Our target is a bacterial protein of the GFA family. The site we are looking at is a set of strands and their adjoining loops, where hydrophobic side chains lie among acidic ones, and the binder is a nanobody.

Here is the target sequence: MSTPVGPISGGCQCGEIKYVVEGTIFGLSVCHCHDCQRQSGSAFGLSLIVASDSFELIQGTLKTFETTTDSGRTKTCAFCPECGNRICNRTESRVSIKAGTLDDVSWLKPRAHLWVSRKQPWVDIPDGVTCYEFDSDG

And here is the starting nanobody: QVQLVESGGALVQPGGSLRLSCAASGFTSDRYYMRWYRQAPGKEREWVAGMLSSGRLISYEDSVKGRFTISRDDARNTVYLQMNSLKPEDTAVYYCNVLGKYDYWGQGTQVTVSS

Backbone model:
Amino acid sequence: MSTPVGPISGGCQCGEIKYVVEGTIFGLSVCHCHDCQRQSGSAFGLSLIVASDSFELIQGTLKTFETTTDSGRTKTCAFCPECGNRICNRTESRVSIKAGTLDDVSWLKPRAHLWVSRKQPWVDIPDGVTCYEFDSDG
Amino acid sequence: QVQLVESGGALVQPGGSLRLSCAASGFTSDRYYMRWYRQAPGKEREWVAGMLSSGRLISYEDSVKGRFTISRDDARNTVYLQMNSLKPEDTAVYYCNVLGKYDYWGQGTQVTVSS
């Protein structure tokens, strides 16, 4: 799977939040779970998973709230306080970026679909991607 | 208002060195991402190097790694691109770029590597 050469950037709808990513990218996945449907306001969530030290804000300050994952890890959910656009979810080691907030979305080709048991029936999953009934093992 | 002015472009022989400068003014934030791009005639503009204003997240396009170094001088509000071991394929107009609240561009400086 090809990722773009050079830094990745993105931001919120209103422009008050901007970020850059440079470093380790762990993956790009579609999650069909109900929380991801709600968070995205769509049929699924699309997340670019990167190392926490590879993500930096260059404009604005995110508003956050915390949740606990089923595994007991703390997850910080972050959004633009001005326009409400969800930007990312953060744990100690990883940032899960809402991939629709990237400035260049043309290279996005998800390799994994998670929680396919919750997939809305009208959504077709492309051939050749890995499907998980629930979360992946990682 | 942020303004960027590049300088230092020149004609140089293969194997030579140049240092490009990007003088910046009007910054109101200490958080931004500094980049160098280049565009050869008839080609798309391509990213060359970048760094955060803090000095973190320094990165280079593969073909320039080990030859080019991006750096900054906070006192002069200037970004540099040191280019060593120059090759004919490095011939291009080089642009300074700063990503912050907006995406700011300089006017470019011509680098020509030719015998």
């Amino acid at each position: 799977m090809s990722t773009p050469v050079g830094p990745i950037s993105g931001g919120c709808q209103c422009g008050e939040i901007k970020y850059v990513v440079e470093g380790t990218i762990f993956g790009l996945s579609v999650c069909h779970c109900h929380d991801c449907q709600r968070q995205s306001g769509s049929a699924f969530g699309l997340s670019l998973i990167v190392a926490s030290d590879s993500f930096e804000l260059i404009q604005g300050t995110l508003k956050t709230f915390e949740t606990t994952t089923d595994s007991g890890r703390t997850k910080t959910c972050a959004f633009c306080p001005e326009c409400g656009n969800r930007i990312c979810n953060r744990t100690e080691s990883r940032v899960s970026i809402k991939a629709g907030t990237l400035d260049d979305v043309s290279w996005l080709k998800p390799r994994a679909h998670l929680w396919v048991s919750r997939k809305q029936p009208w959504v077709d999953i492309p051939d050749g991607v890995t499907c998980y009934e629930f979360d992946s093992d990682g | 208002q942020v303004q960027l002015v590049e300088s230092g472009g020149a004609l140089v022989q293969p194997g030579g060195s140049l240092r490009l400068s990007c003088a910046a003014s009007g910054f109101t934030s200490d958080r931004y991402y500094m980049r160098w791009y280049r565009q050869a005639p008839g080609k798309e503009r391509e990213w060359v190097a970048g760094m955060l204003s803090s000095g973190r997240l320094i990165s280079y396009e593969d073909s320039v790694k080990g030859r080019f170094t991006i750096s900054r001088d906070d006192a002069r509000n200037t970004v540099y691109l040191q280019m060593n071991s120059l090759k004919p394929e490095d011939t291009a107009v080089y642009y300074c770029n700063v990503l912050g609240k907006y995406d700011y561009w300089g006017q470019g400086t011509q680098v020509t590597v030719s015998s």

Numbering runs sequentially along each chain and does not follow an antibody scheme. All the structures and outcomes here are computed rather than measured, so real molecules may behave differently.

In the starting model, the nanobody's Arg31 and Tyr33 in CDR1 and Leu99 in CDR3 gather around target Ile58, while framework Trp47 lies on target Val5, Gly6 and Pro7. Binder Arg56 in CDR2 pairs with target Glu56, and binder Lys101 in CDR3 with target Glu16. Each step alters the best design so far, which we will call the parent sequence.

We begin by changing binder Tyr32 to Leu in CDR1 and Gly100 to Glu in CDR3. Computed binding goes down sharply. In the parent sequence, Tyr32 only brushes target Ile58, and Gly100 grazes target Lys18, Ile58 and Gln59. The variant cannot be placed reliably on the target, so we have no new contacts to read. Either residue may help shape its loop, but we cannot separate their effects, and we keep neither substitution.

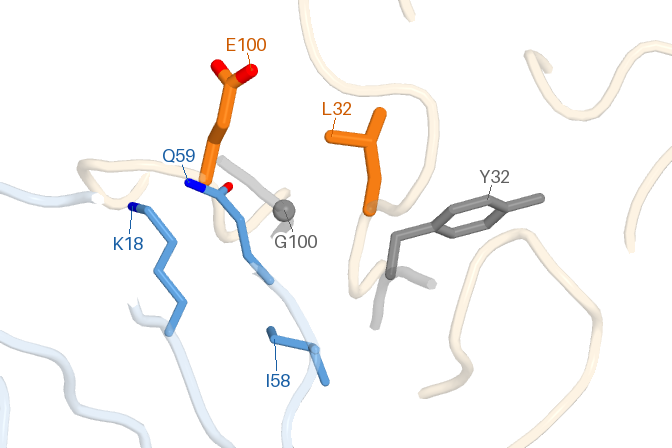
Gly100 to Glu and Tyr32 to Leu beside target Lys18, Ile58 and Gln59, with old side chains gray, new ones orange and target residues blue. Dashes in these pictures mark polar contacts in a single prediction; a bond that most other predictions lack is treated as absent in the text.

Next come Leu52 to Trp in the binder's CDR2 and Gly100 to Trp. The result is far inferior by the score. Leu52 normally rests against target Glu56, and with the two tryptophans no trustworthy arrangement emerges. Crowding is a reasonable guess, since both positions lie close to the target and both receive a bulky ring. The parent sequence stands.

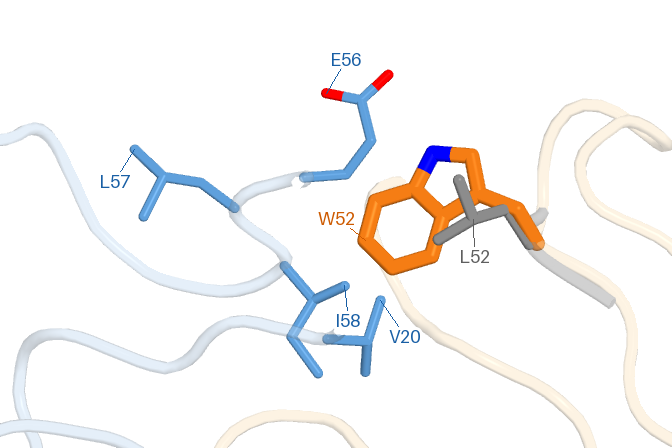
Leu52 to Trp, overlaid on the earlier design's pose, with target Val20, Glu56, Leu57 and Ile58.

Now we pair binder Tyr32 to Leu with Lys101 to Arg. Predicted affinity falls steeply, and the pair is set aside. Lys101 forms a salt bridge with target Glu16 and leans on target Gln59, whereas the variant's position is too uncertain to interpret. Arginine preserves the charge, and Leu32 has now appeared in two large losses, so suspicion leans toward removing the tyrosine, though that substitution has not been isolated.

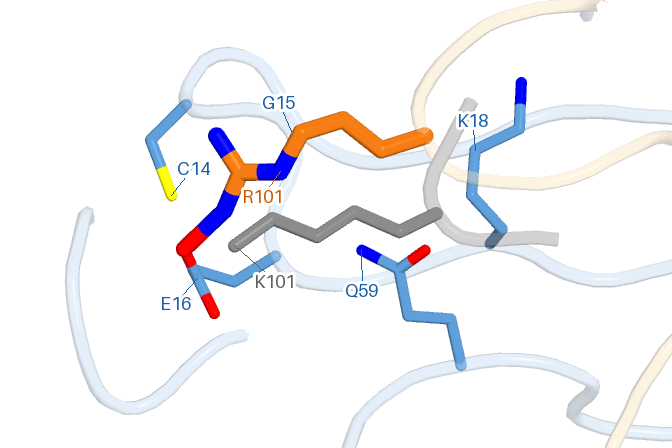
Lys101 to Arg near target Cys14, Gly15, Glu16, Lys18 and Gln59.

The next step takes binder Leu57 to Phe, in CDR2. Computed binding goes up. The leucine contacts target Glu22 and Glu56; the phenylalanine keeps both and also reaches target Val20 and Ser54. A broad, flat ring can cover a valine along with the carbon portions of polar side chains, which probably explains the gain. Binder Ser59 loses its packing against target Glu22, apparently an affordable cost. Phe57 enters the parent sequence.

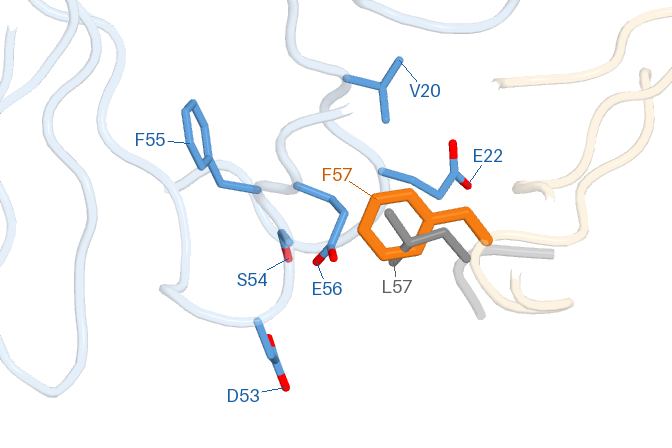
Leu57 to Phe among target Val20, Glu22, Ser54 and Glu56.

On that background we change binder Gly100 to Thr. Predicted affinity is essentially unchanged. Like glycine, threonine only skims target Lys18 and Ile58. The faint contact with target Gln59 disappears, while neighboring binder Lys101 settles against target Gly15. So this CDR3 position can accommodate a small side chain, but with no clear benefit the parent sequence stays as it is.

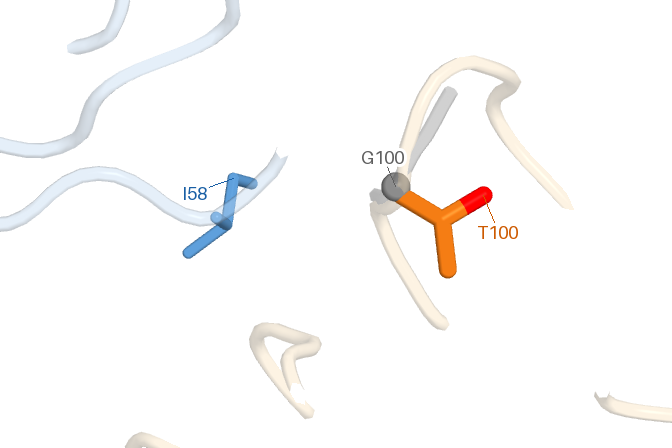
Gly100 to Thr next to target Ile58.

Back in CDR2, we change binder Leu52 to Phe, and computed binding goes down a long way. In the current parent sequence, the leucine sits against target Val20 and Glu56; with phenylalanine, the model finds no convincing complex. Together with the earlier tryptophan variant, this suggests a space that fits a branched aliphatic side chain better than an aromatic ring. We keep the leucine.

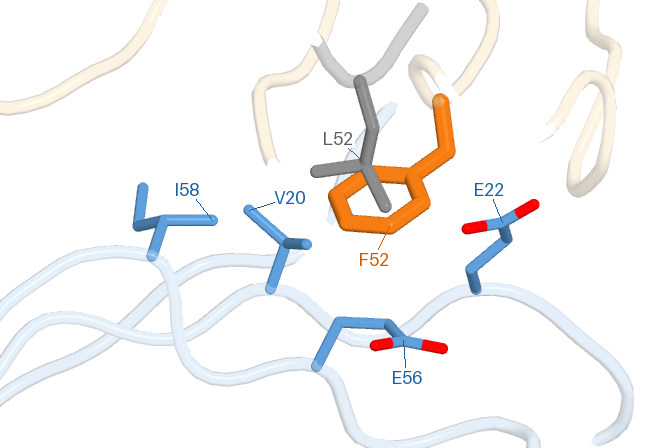
Leu52 to Phe with target Val20, Glu22, Glu56 and Ile58.

This step combines Arg56 to Ser and Leu99 to Val in the binder. By the score, it is greatly inferior to the parent sequence. Arg56 supplies a salt bridge to target Glu56 and a hydrogen bond to the backbone of target Asp53, while Leu99 presses on target Ile58. The variant has no dependable placement. Serine lacks the charge and both replacements have less reach, so either could be responsible, and both are dropped.

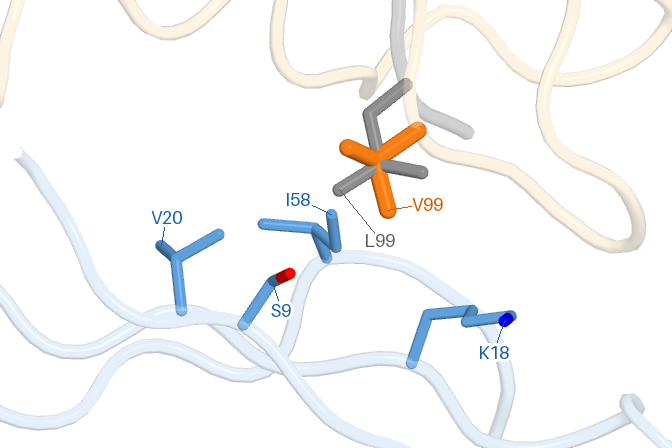
Leu99 to Val near target Ser9, Lys18, Val20 and Ile58.

What about binder Arg35 to Tyr, at the end of CDR1? Predicted affinity falls heavily. The arginine makes only glancing contact with target Pro7, and the tyrosine variant cannot be positioned with confidence. So slight a contact does not explain so large a loss, although a rigid ring might crowd its neighbors. The parent sequence is retained.

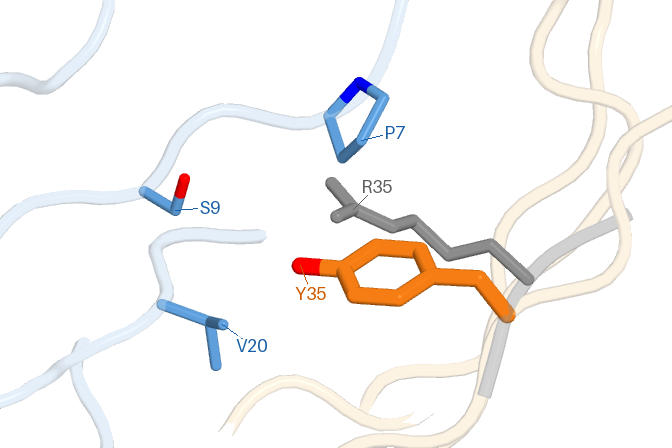
Arg35 to Tyr with target Pro7, Ser9 and Val20.

We then take binder Arg35 to Ser together with Gly100 to Thr. Predicted affinity rises sharply, and both substitutions join the parent sequence. Ser35 just brushes target Pro7, as arginine does. Thr100 again skims target Lys18 and Ile58, and binder Lys101 again gains contact with target Gly15.

Because Thr100 alone makes little difference, the comparison points to Ser35, either by itself or in cooperation with the threonine. The contacts do not show why. Perhaps a small residue at position 35 lets the surrounding interface settle in a way that neither arginine nor tyrosine permits.

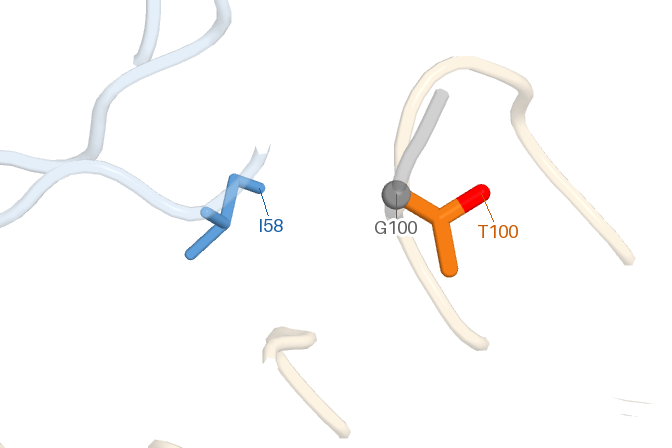
Gly100 to Thr beside target Ile58.

From here we change Arg31 to Asn in the binder's CDR1. Computed binding goes down. Both residues lie against target Ile58, but the hydrogen bond moves from the backbone of target Gly60 to that of target Leu57. Elsewhere, binder Arg56 loses its packing against target Glu56. The shorter side chain may require a small shift in the interface, so one backbone hydrogen bond need not be worth another. Arg31 stays.

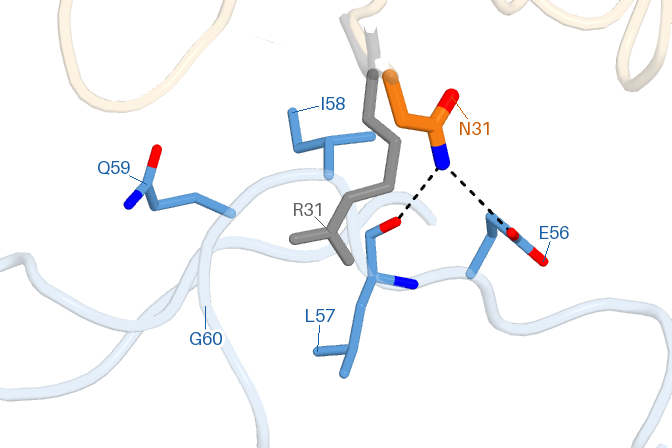
Arg31 to Asn along the target stretch from Glu56 to Gly60.

Now consider binder Phe57 to Tyr with Leu99 to Gln. This variant is much inferior by the score and is discarded. In the parent sequence, Phe57 now spreads across target Val20, Val21, Glu22, Ser54, Phe55 and Glu56, and Leu99 still meets target Ile58. No reliable geometry is available for their replacements. Both substitutions bring polar groups to packing positions, where shedding water could be costly, but we cannot tell which matters more.

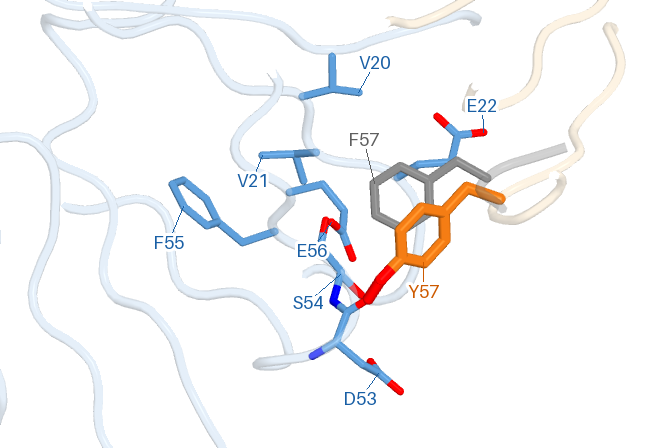
Phe57 to Tyr with target Val20 through Glu22 and Asp53 through Glu56.

Within the binder's CDR2, we next change Phe57 to Leu and Ser59 to Thr. Predicted affinity falls a great deal. Where serine hardly reaches target Glu22, threonine packs against it and forms a hydrogen bond, and binder Arg31 picks up target Gln59. Leucine, however, retains only target Glu22 from the ring's broad footprint. Given the earlier gain from Phe57 alone, losing the ring is the likely cause, and the new hydrogen bond does not appear to compensate. Neither substitution is kept.

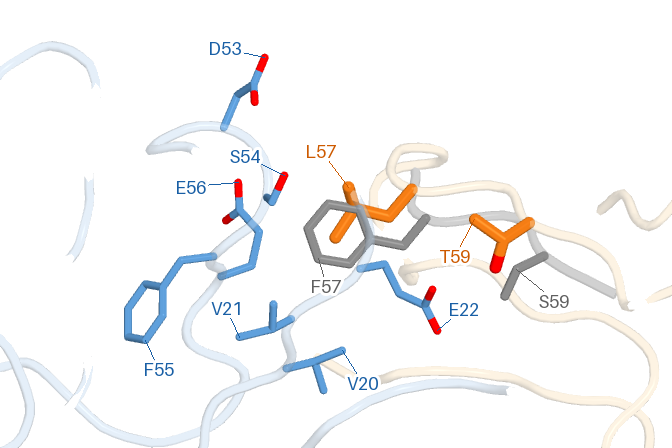
Phe57 to Leu and Ser59 to Thr facing target Val20 through Glu22 and Asp53 through Glu56.

Another step couples binder Tyr33 to His with Arg56 to Thr. Computed binding goes far down, leaving the parent sequence in place. Tyr33 covers target Pro7 and Val20, and Arg56 engages target Asp53 and Glu56, but the variant yields no credible docking. Histidine offers a smaller, more polar ring, and threonine cannot form the salt bridge. Both variants lacking Arg56 fare badly, although each carries a second substitution that could account for it.

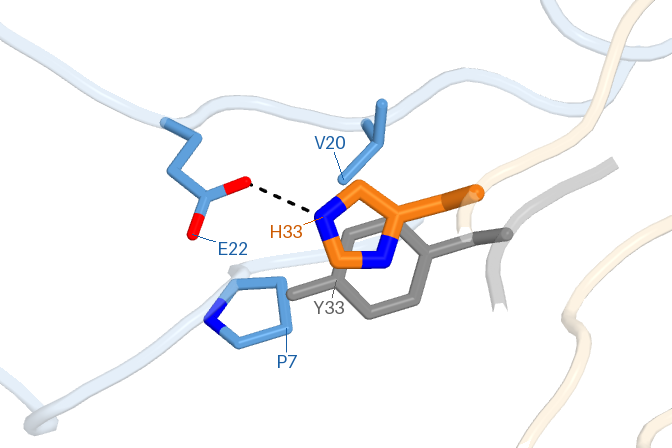
Tyr33 to His near target Pro7, Val20 and Glu22.

In CDR3, we try binder Lys101 to Arg on its own. Predicted affinity holds about level. Arginine preserves the salt bridge to target Glu16 and the packing against target Gly15 and Gln59, and adds hydrogen bonds to the backbone of target Cys14 and Gly15. These bring no evident advantage, so lysine remains. The tolerance also strengthens our suspicion of Leu32 in the earlier pairing, though the background has since changed.

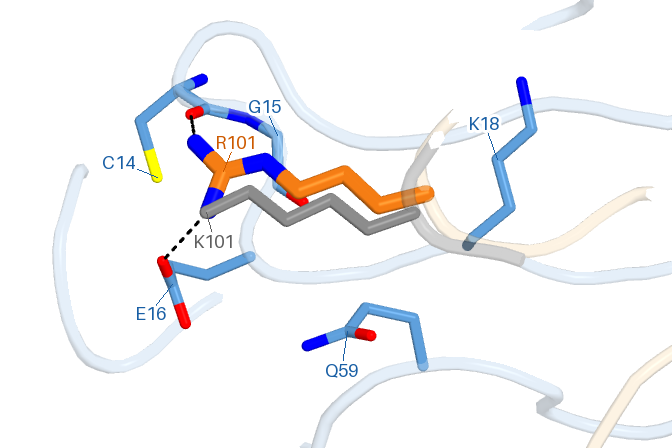
Lys101 to Arg alongside target Cys14, Gly15, Glu16 and Gln59.

At the same binder position, we change Lys101 to Glu. The variant is inferior by the score, by a wide margin. Lysine pairs with target Glu16 and touches target Gly15 and Gln59, while glutamate leaves the complex poorly defined. Replacing an attraction with a repulsion is the natural inference, and it fits the near equivalence of lysine and arginine. We keep Lys101.

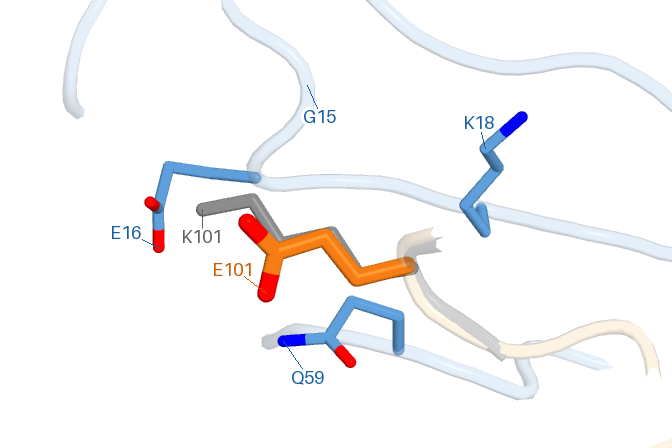
Lys101 to Glu with target Gly15, Glu16, Lys18 and Gln59.

The best design overall therefore carries Arg35 to Ser, Leu57 to Phe and Gly100 to Thr. It is far superior to the start by the score, and its interface, which also includes framework Glu61 against target Val5, is predicted with confidence.

Here is its sequence: QVQLVESGGALVQPGGSLRLSCAASGFTSDRYYMSWYRQAPGKEREWVAGMLSSGRFISYEDSVKGRFTISRDDARNTVYLQMNSLKPEDTAVYYCNVLTKYDYWGQGTQVTVSS

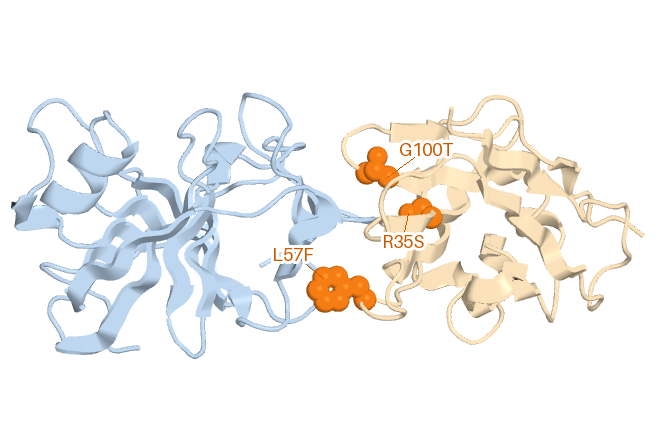
The whole final complex, with the target pale blue, the binder pale orange and the side chains that differ from the start as orange spheres.

So what does this target want from a binder? The predictions favor phenylalanine at binder position 57, spread over the surface around target Val20, and a small serine at 35, tested only alongside threonine at 100. They favor a positive charge at binder 101 facing target Glu16, arginine at 31 reaching the target backbone, and probably arginine at 56 facing target Glu56. Binder Tyr33, Trp47 and Leu99 supply hydrophobic packing in the models, though their individual contributions are untested, and leucine is the preferred fit among those tried at 52.

The predictions argue against aromatic rings at binder positions 35 and 52 and an acid at 101. Less certainly, they discourage replacing binder Tyr32, putting large or charged residues at 100, and adding polar groups at 57 or 99. Throughout, they appear to reward side chains of suitable size and charge more than extra hydrogen bonds.